The target is a DUF1493 family protein from Enterobacterales.

Target sequence: MQNIEKEIIEFIDRDYNPRKYFLFGPKRPVTLDTRIRDDLKLVFEDNEELLQTYFHRWRVEPGNFEILDYFHPGYLGRKEPDPHKPLTIAMLVESAKAGRWLYE

Starting minibinder sequence: ESLRLRVFERLLRKPDELFPDAESDERYDRRVRAALARAERGDDEAEERLLNLARSRMRREATKGIEDDDAKEERFQEVVRELGEDVLAYLAQ

The two are predicted to dock like this:
């Protein structure tokens, strides 16, 4: 169980936590409270890859998961968040422990 | 700021230099143009988004054909190290 949390944090921190200026600048801390869209600021295709790898690697049944509930494709430079649901690392960890997506 | 702008200019051109055989990517080009327009209008996040676009394209091109996740990351980190050296040399001019 603790291994799952560490594994998911390390996976995201290694592969999906770029420095603010790509090659330079601070890396954001990656914790259970990290919001994948809002804190990591990845382009949509990177978020797709992250989630595809996550569901596969931790064998998580997707259930009701819909990526468009959490990420808006093609939206760049938009400052105001719309009604999209937040997605945190804690949500990924808890769903991996359960073997299925827990959120609606 | 001056350092950030010089890095920015270098990295926007770098995917085409590193991967000249890559297929045309109209989505990337369109997104870069849109983000540049937003930066002109004072969008505070546009530069970070431009850098993330460049990173994402470099990652996909550098790791094309690699299926193992650890190997992909190892290969991408090699490219990142080379870019870092190139950018530092560029900034020293």
């Amino acid at each position: 169980m603790q291994n799952i949390e560490k594994e998911i944090i390390e996976f995201i921190d290694r592969d999906y936590n770029p420095r603010k200026y790509f090659l330079f600048g601070p890396k954001r801390p990656v914790t259970l409270d990290t919001r994948i869209r809002d804190d990591l600021k990845l382009v949509f295709e990177d978020n797709e890859e992250l989630l595809q790898t996550y569901f596969h690697r931790w064998r998580v049944e997707p259930g009701n998961f819909e990526i468009l509930d959490y990420f808006h494709p093609g939206y760049l430079g938009r400052k105001e968040p719309d009604p999209h649901k937040p997605l945190t690392i804690a949500m990924l960890v808890e769903s991996a422990k359960a073997g299925r997506w827990l959120y609606e | 700021e001056s350092l950030r702008l010089r890095v920015f200019e270098r990295l926007l051109r770098k995917p085409d230099e590193l991967f000249p055989d890559a297929e045309s990517d109209e989505r990337y080009d369109r997104r870069v143009r849109a983000a540049l327009a937003r930066a002109e209008r004072g969008d505070d996040e546009a530069e970070e988004r431009l850098l993330n676009l460049a990173r994402s394209r470099m990652r996909r091109e550098a790791t094309k054909g690699i299926e193992d996740d650890d190997a992909k990351e190892e290969r991408f980190q090699e490219v990142v190290r080379e870019l870092g050296e190139d950018v530092l040399a560029y900034l020293a001019q």

All structures and binding effects described here are computed, and only experiments could confirm them.

## Design 1: binder positions 35, 48 and 83

Three binder residues change: alanine 35 to glutamate, glutamate 48 to leucine and leucine 83 to tyrosine. In the starting design, which is the first baseline, Ala35 has no stable target contact. Glu48 forms a salt bridge with target Arg28 and lies against Lys20 and Lys41, while Leu83 touches target Phe22 and Leu23.

Predicted affinity falls sharply, and the mutations are discarded. No reliable binding geometry emerges. Removing a carboxylate from a basic patch is a plausible cause, though the three effects cannot be separated.

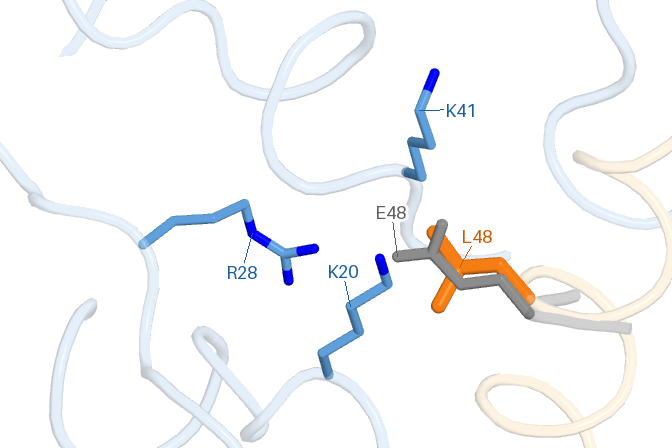
Glutamate 48 to leucine, with the old side chain in gray, the new one in orange and target Lys20, Arg28 and Lys41 in blue. Here and below, any dashes link polar atoms that lie close in one sampled model; some don't hold up in repeat predictions, and the text doesn't count them.

## Design 2: positions 11, 44 and 87

The mutations are leucine 11 to tyrosine, aspartate 44 to glutamate and valine 87 to isoleucine. Leu11 rests on target Phe22 and Leu23, Val87 touches target Leu23, and Asp44 has no regular partner.

The set is predicted to be tolerated, without gain, so the baseline stays. Tyr11 and Glu44 hold no lasting contact, while Ile87 meets target Phe22 and Phe24. Other binder residues gain or lose contacts along this same target loop, and the changes may cancel out.

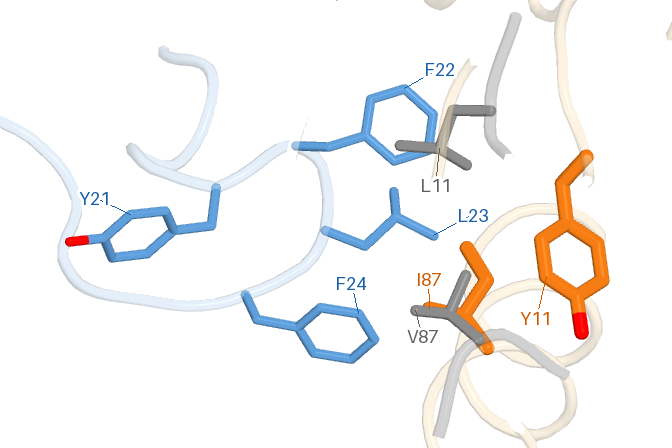
Valine 87 to isoleucine and leucine 11 to tyrosine, with target Tyr21, Phe22, Leu23 and Phe24.

## Design 3: positions 49, 55 and 59

This design changes arginine 49 to tyrosine, arginine 55 to isoleucine and arginine 59 to tyrosine, all in helix 3. Arg49 touches target Leu76. Arg55 hydrogen-bonds to the backbone of target Asp15 and lies against Pro18 and Phe22, and Arg59 pairs with target Glu49.

The design is predicted to bind far more weakly and is dropped. Its placement is uncertain, but the loss of charged hydrogen-bond donors facing acidic target residues probably contributes.

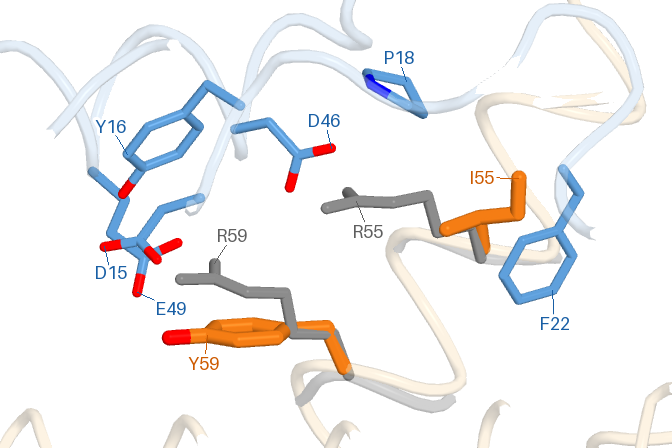
Arginine 55 to isoleucine and arginine 59 to tyrosine, overlaid on the baseline pose, with target Asp15, Tyr16, Pro18, Phe22, Asp46 and Glu49.

## Design 4: positions 43, 44 and 70

Three acids are replaced: aspartate 43 to phenylalanine, aspartate 44 to lysine and aspartate 70 to tyrosine. Only Asp70, in helix 4, has a consistent contact, a salt bridge with target Arg14.

Predicted affinity falls, and the baseline is kept. The modelled complex is poorly defined, so the lost charge pair is only a candidate explanation.

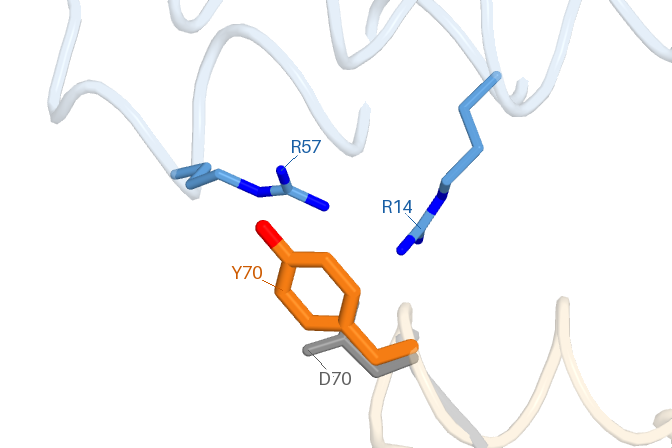
Aspartate 70 to tyrosine, with target Arg14 and Arg57.

## Design 5: positions 48, 53 and 60

Helix 3 receives glutamate 48 to asparagine, leucine 53 to tyrosine and arginine 60 to alanine. Glu48 pairs with target Arg28, Leu53 sits against target Val43, and Arg60 only grazes target Glu45.

Together these are predicted to be very damaging, and none is retained. The binder has no dependable orientation. Asparagine lacks the charge for the salt bridge, and tyrosine may be too bulky beside target Val43.

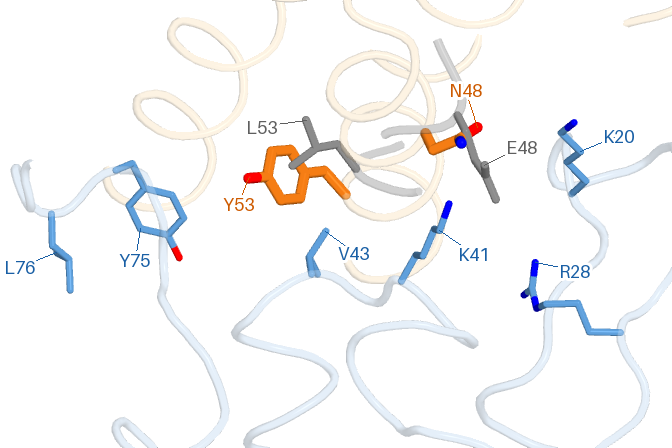
Glutamate 48 to asparagine and leucine 53 to tyrosine, with target Lys20, Arg28, Lys41, Val43, Tyr75 and Leu76.

## Design 6: positions 44, 52 and 87

Here the mutations are aspartate 44 to tyrosine, asparagine 52 to serine and valine 87 to leucine. Asn52 hydrogen-bonds to the backbone of target Lys41, Val87 touches target Leu23, and Asp44 lacks a stable partner.

Much weaker binding is predicted, leaving the baseline in place. The new contacts cannot be assigned, although serine may be too short to reach the backbone as asparagine does.

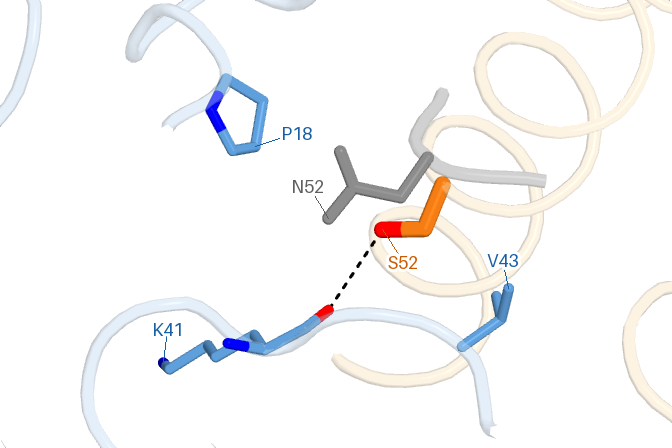
Asparagine 52 to serine, with target Pro18, Lys41 and Val43.

## Design 7: positions 12, 38 and 73

This design combines leucine 12 to alanine, arginine 38 to glutamate and glutamate 73 to methionine. Leu12 has no persistent contact, and Arg38 touches target Gly77. Glu73 lies against target Arg14 and Asp15, close to the latter's negative charge.

Predicted affinity rises, and all three mutations enter the baseline. The binder shifts, and its Arg59 gains a salt bridge with target Asp46. Glu38 only brushes target Arg78, while Ala12 and Met73 have no firm contacts. Relief of the repulsion with target Asp15 may help, but no mutation is tested alone.

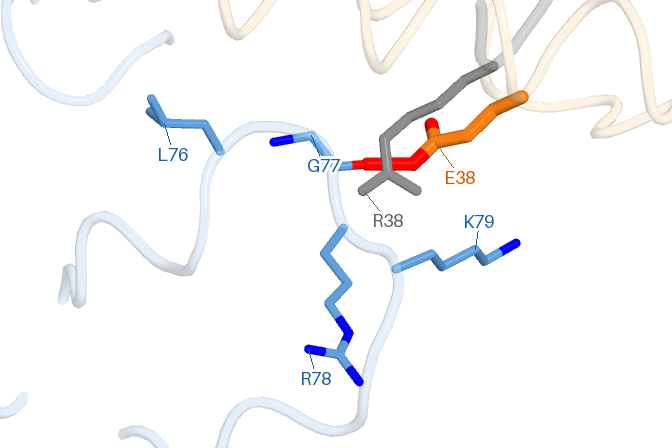
Arginine 38 to glutamate, with target Leu76, Gly77, Arg78 and Lys79.

## Design 8: position 55

The sole mutation is arginine 55 to lysine. In the new baseline, Arg55 lies on target Pro18 and Phe22 and hydrogen-bonds to the backbone of target Arg19 and Lys20.

The design is predicted to bind more weakly, so arginine stays. Lys55 keeps the same partners, but binder Gln77, Tyr90 and Leu91 lose contacts with the target's hydrophobic loop. The local contacts do not explain the loss; arginine's broad guanidinium group may position that loop better.

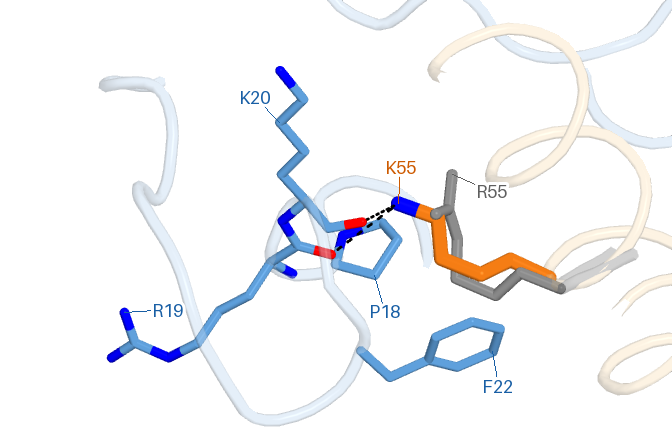
Arginine 55 to lysine, with target Pro18, Arg19, Lys20 and Phe22.

## Design 9: positions 55, 69 and 91

Arginine 55 to lysine now accompanies aspartate 69 to asparagine and leucine 91 to methionine. Arg55 holds the target loop as before. Asp69 pairs with target Arg14 near the like-charged Asp15, and Leu91 touches target Tyr21, Phe22 and Phe24.

Predicted affinity falls steeply, and the set is rejected. In a shifted complex, Lys55 trades its backbone hydrogen bonds for a salt bridge with target Asp46, while Asn69 and Met91 make only glancing contacts. Losing a charge pair and aromatic contacts may compound the cost of lysine.

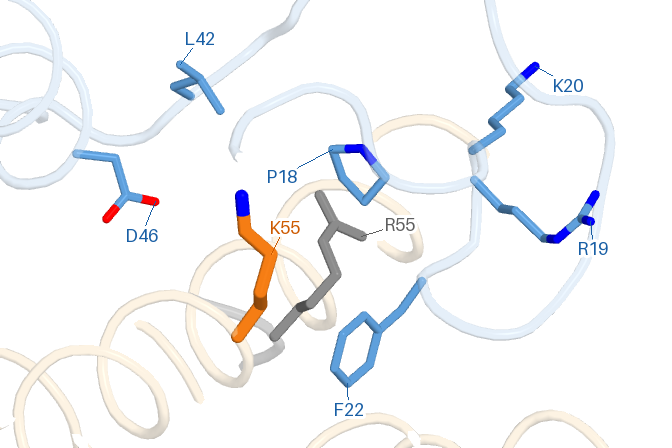
Arginine 55 to lysine, with target Pro18, Arg19, Lys20, Phe22, Leu42 and Asp46.

## Design 10: positions 15, 38 and 49

The mutations are proline 15 to phenylalanine, glutamate 38 to arginine (a reversion) and arginine 49 to alanine. In the baseline, Glu38 grazes target Arg78, and the other two have no steady partners.

This design is predicted to bind far more tightly and becomes the baseline. Ala49 sits against target Leu76, Arg38 brushes the same residue, and Phe15 makes no lasting contact. The binder shifts, bringing its Leu3 and Arg4 onto target Tyr21. The small alanine may allow a closer approach, and replacing proline may steady helix 1, but their shares are unknown.

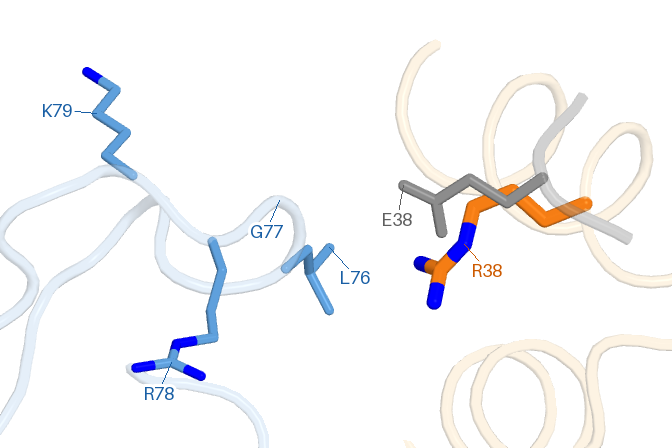
Glutamate 38 to arginine, with target Leu76, Gly77, Arg78 and Lys79.

## Design 11: position 84

A single mutation, glycine 84 to alanine, alters a helix 4 site that scarcely reaches target Leu23.

The change is predicted to be advantageous and joins the baseline. Ala84 now rests against target Leu23, although binder Val80 loses its contact there. The added methyl group probably fills a small gap, and alanine also favors a helix more than glycine does.

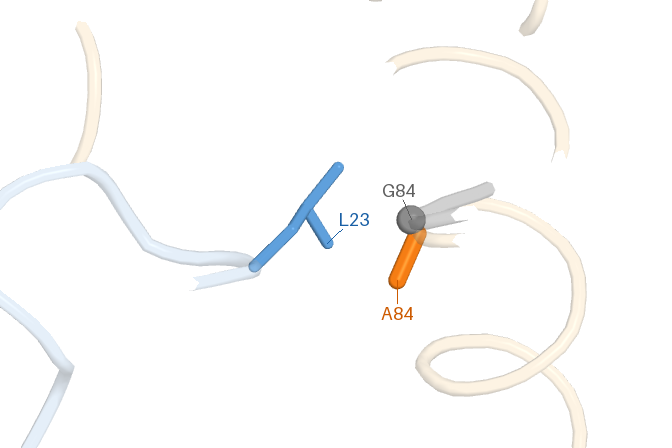
Glycine 84 to alanine, with target Leu23.

## Design 12: position 24

Serine 24 to proline changes a binder loop residue with no stable target contact.

Predicted affinity is essentially unchanged, and serine is kept. Pro24 likewise finds no partner, which suggests that stiffening this spot matters little to the interface.

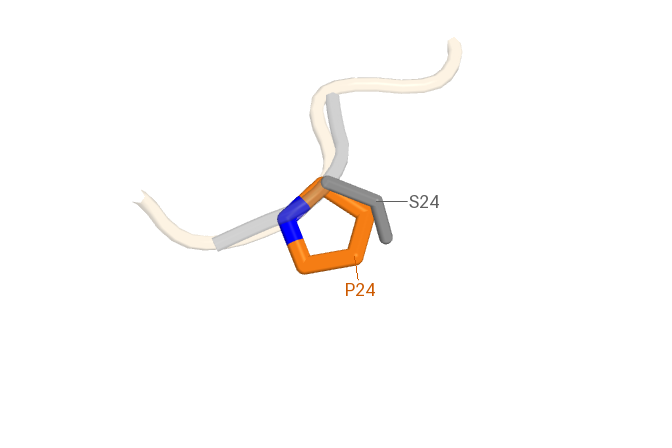
Serine 24 to proline, with no target residue near enough to show.

## Design 13: positions 34, 73 and 84

This design carries alanine 34 to glutamate, methionine 73 to glutamate and alanine 84 to valine. Ala34 has no regular contact, Met73 now lies against target Arg14 and Asp15, and Ala84 touches target Leu23.

A large fall in predicted affinity leaves the baseline as it is. Glu34 gains no partner, and Glu73 again puts negative charge beside target Asp15. Val84 still touches target Leu23, but binder Val7 and Leu91 lose their hold on target Phe24. Both repulsion and crowding by the branched valine could contribute.

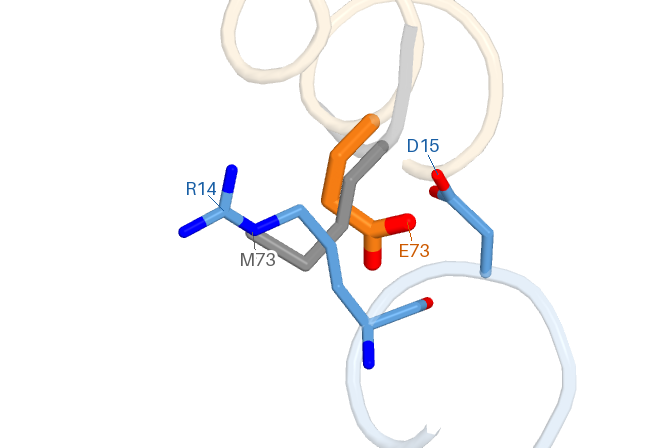
Methionine 73 to glutamate, with the old binder overlaid on the new pose beside target Arg14 and Asp15.

## Design 14: positions 45, 48 and 76

The mutations are glutamate 45 to glutamine, glutamate 48 to aspartate and phenylalanine 76 to leucine. Binder Glu45 skims the target loop from Leu76 to Lys79. Binder Glu48 forms salt bridges with target Arg28 and Lys41, and binder Phe76 meets target Phe22.

The combination is predicted to be highly damaging and is set aside. Gln45 remains peripheral, Asp48 loses its salt bridges, and binder Leu76 has no stable contact. The shorter side chains at 48 and 76 apparently lack the reach, despite preserving charge and hydrophobicity.

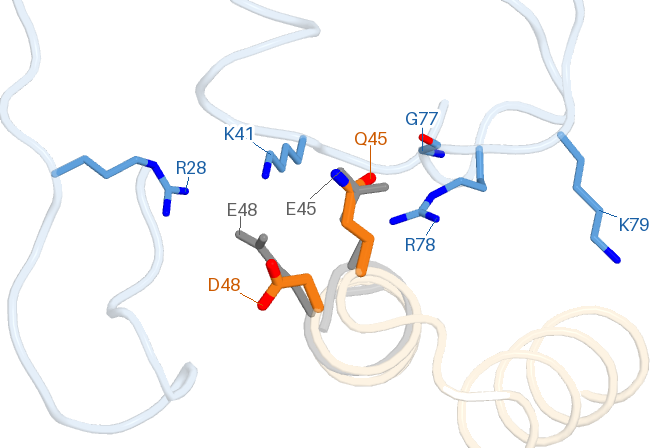
Glutamate 45 to glutamine and glutamate 48 to aspartate, with target Arg28, Lys41, Gly77, Arg78 and Lys79.

## Design 15: positions 3, 48 and 87

Leucine 3 to tyrosine comes with glutamate 48 to tyrosine and valine 87 to arginine. Leu3 touches target Tyr21, Glu48 pairs with target Arg28 and Lys41, and Val87 rests on target Leu23.

The design is predicted to bind far more weakly and is not adopted. Tyr3 keeps its partner. Tyr48 hydrogen-bonds to target Arg28 and touches Lys41, but cannot form salt bridges. Arg87 and Ala84 both lose target Leu23, so poorer charge pairing and looser hydrophobic packing may each play a part.

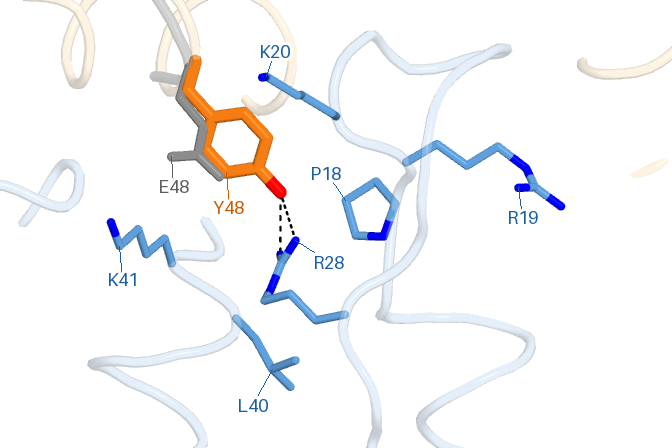
Glutamate 48 to tyrosine, with target Pro18, Arg19, Lys20, Arg28, Leu40 and Lys41.

## Design 16: positions 45, 48 and 51

Helix 3 takes glutamate 45 to aspartate, glutamate 48 to lysine and leucine 51 to alanine. Binder Glu45 has only light contacts, Glu48 bridges target Arg28 and Lys41, and Leu51 lies against target Tyr21 and Phe22.

Predicted affinity falls heavily, and the baseline stands. No trustworthy complex is obtained. Lysine would probably be repelled by the basic patch, and alanine offers the aromatic rings less surface than leucine.

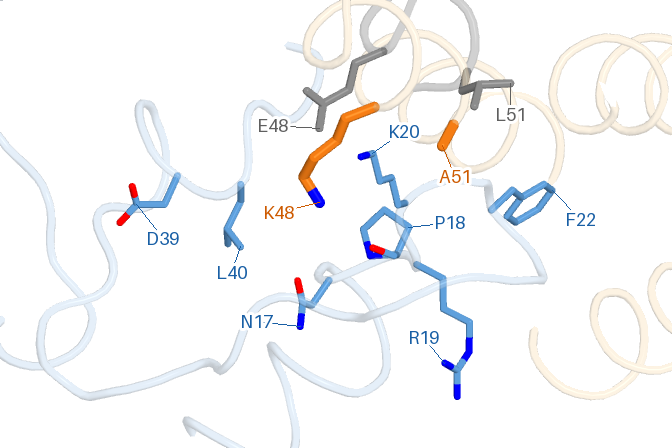
Glutamate 48 to lysine and leucine 51 to alanine, with target Asn17, Pro18, Arg19, Lys20, Phe22, Asp39 and Leu40.

## What the predictions favor

Design 11 is the best overall and is predicted to bind far more tightly than the start. It carries leucine 12 to alanine, proline 15 to phenylalanine, arginine 49 to alanine, glutamate 73 to methionine and glycine 84 to alanine.

Final sequence: ESLRLRVFERLARKFDELFPDAESDERYDRRVRAALARAERGDDEAEEALLNLARSRMRREATKGIEDDDAKMERFQEVVRELAEDVLAYLAQ

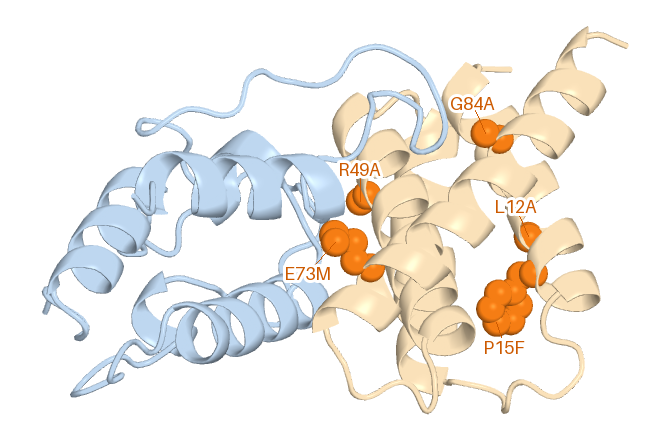
The final complex, with the target in pale blue, the binder in pale orange and side chains that differ from the start as orange spheres.

The predictions favor a nonpolar cradle around the target loop from Tyr21 to Phe24. Binder Leu3, Val7, Leu11 and Leu51 contribute to it, along with Phe76, Val80, Leu83, Ala84, Val87, Leu88 and Leu91 of helix 4. Binder Ala49 and Leu53 cover a second nonpolar patch at target Val43 and Leu76.

Around these patches, the models favor polar side chains of suitable charge and length. Binder Glu48 reaches target Arg28 and Lys41, while Asn52 hydrogen-bonds to the target's Lys41 backbone and Ser56 to target Asp46. Binder Arg55 and Arg59 pair with target Asp46 and Glu49, Arg27 and Arg31 with target Glu45, and Asp70 with target Arg57.

Single mutations support arginine over lysine at binder position 55 and alanine over glycine at 84. The other preferences are inferred from modelled contacts and grouped mutations, although every design that replaces Glu48 is predicted to bind far more weakly. On that evidence, the predictions argue against shortening, neutralizing or reversing that glutamate, placing an acid at 73 beside target Asp15, and introducing charge or trimming large side chains within the nonpolar cradle.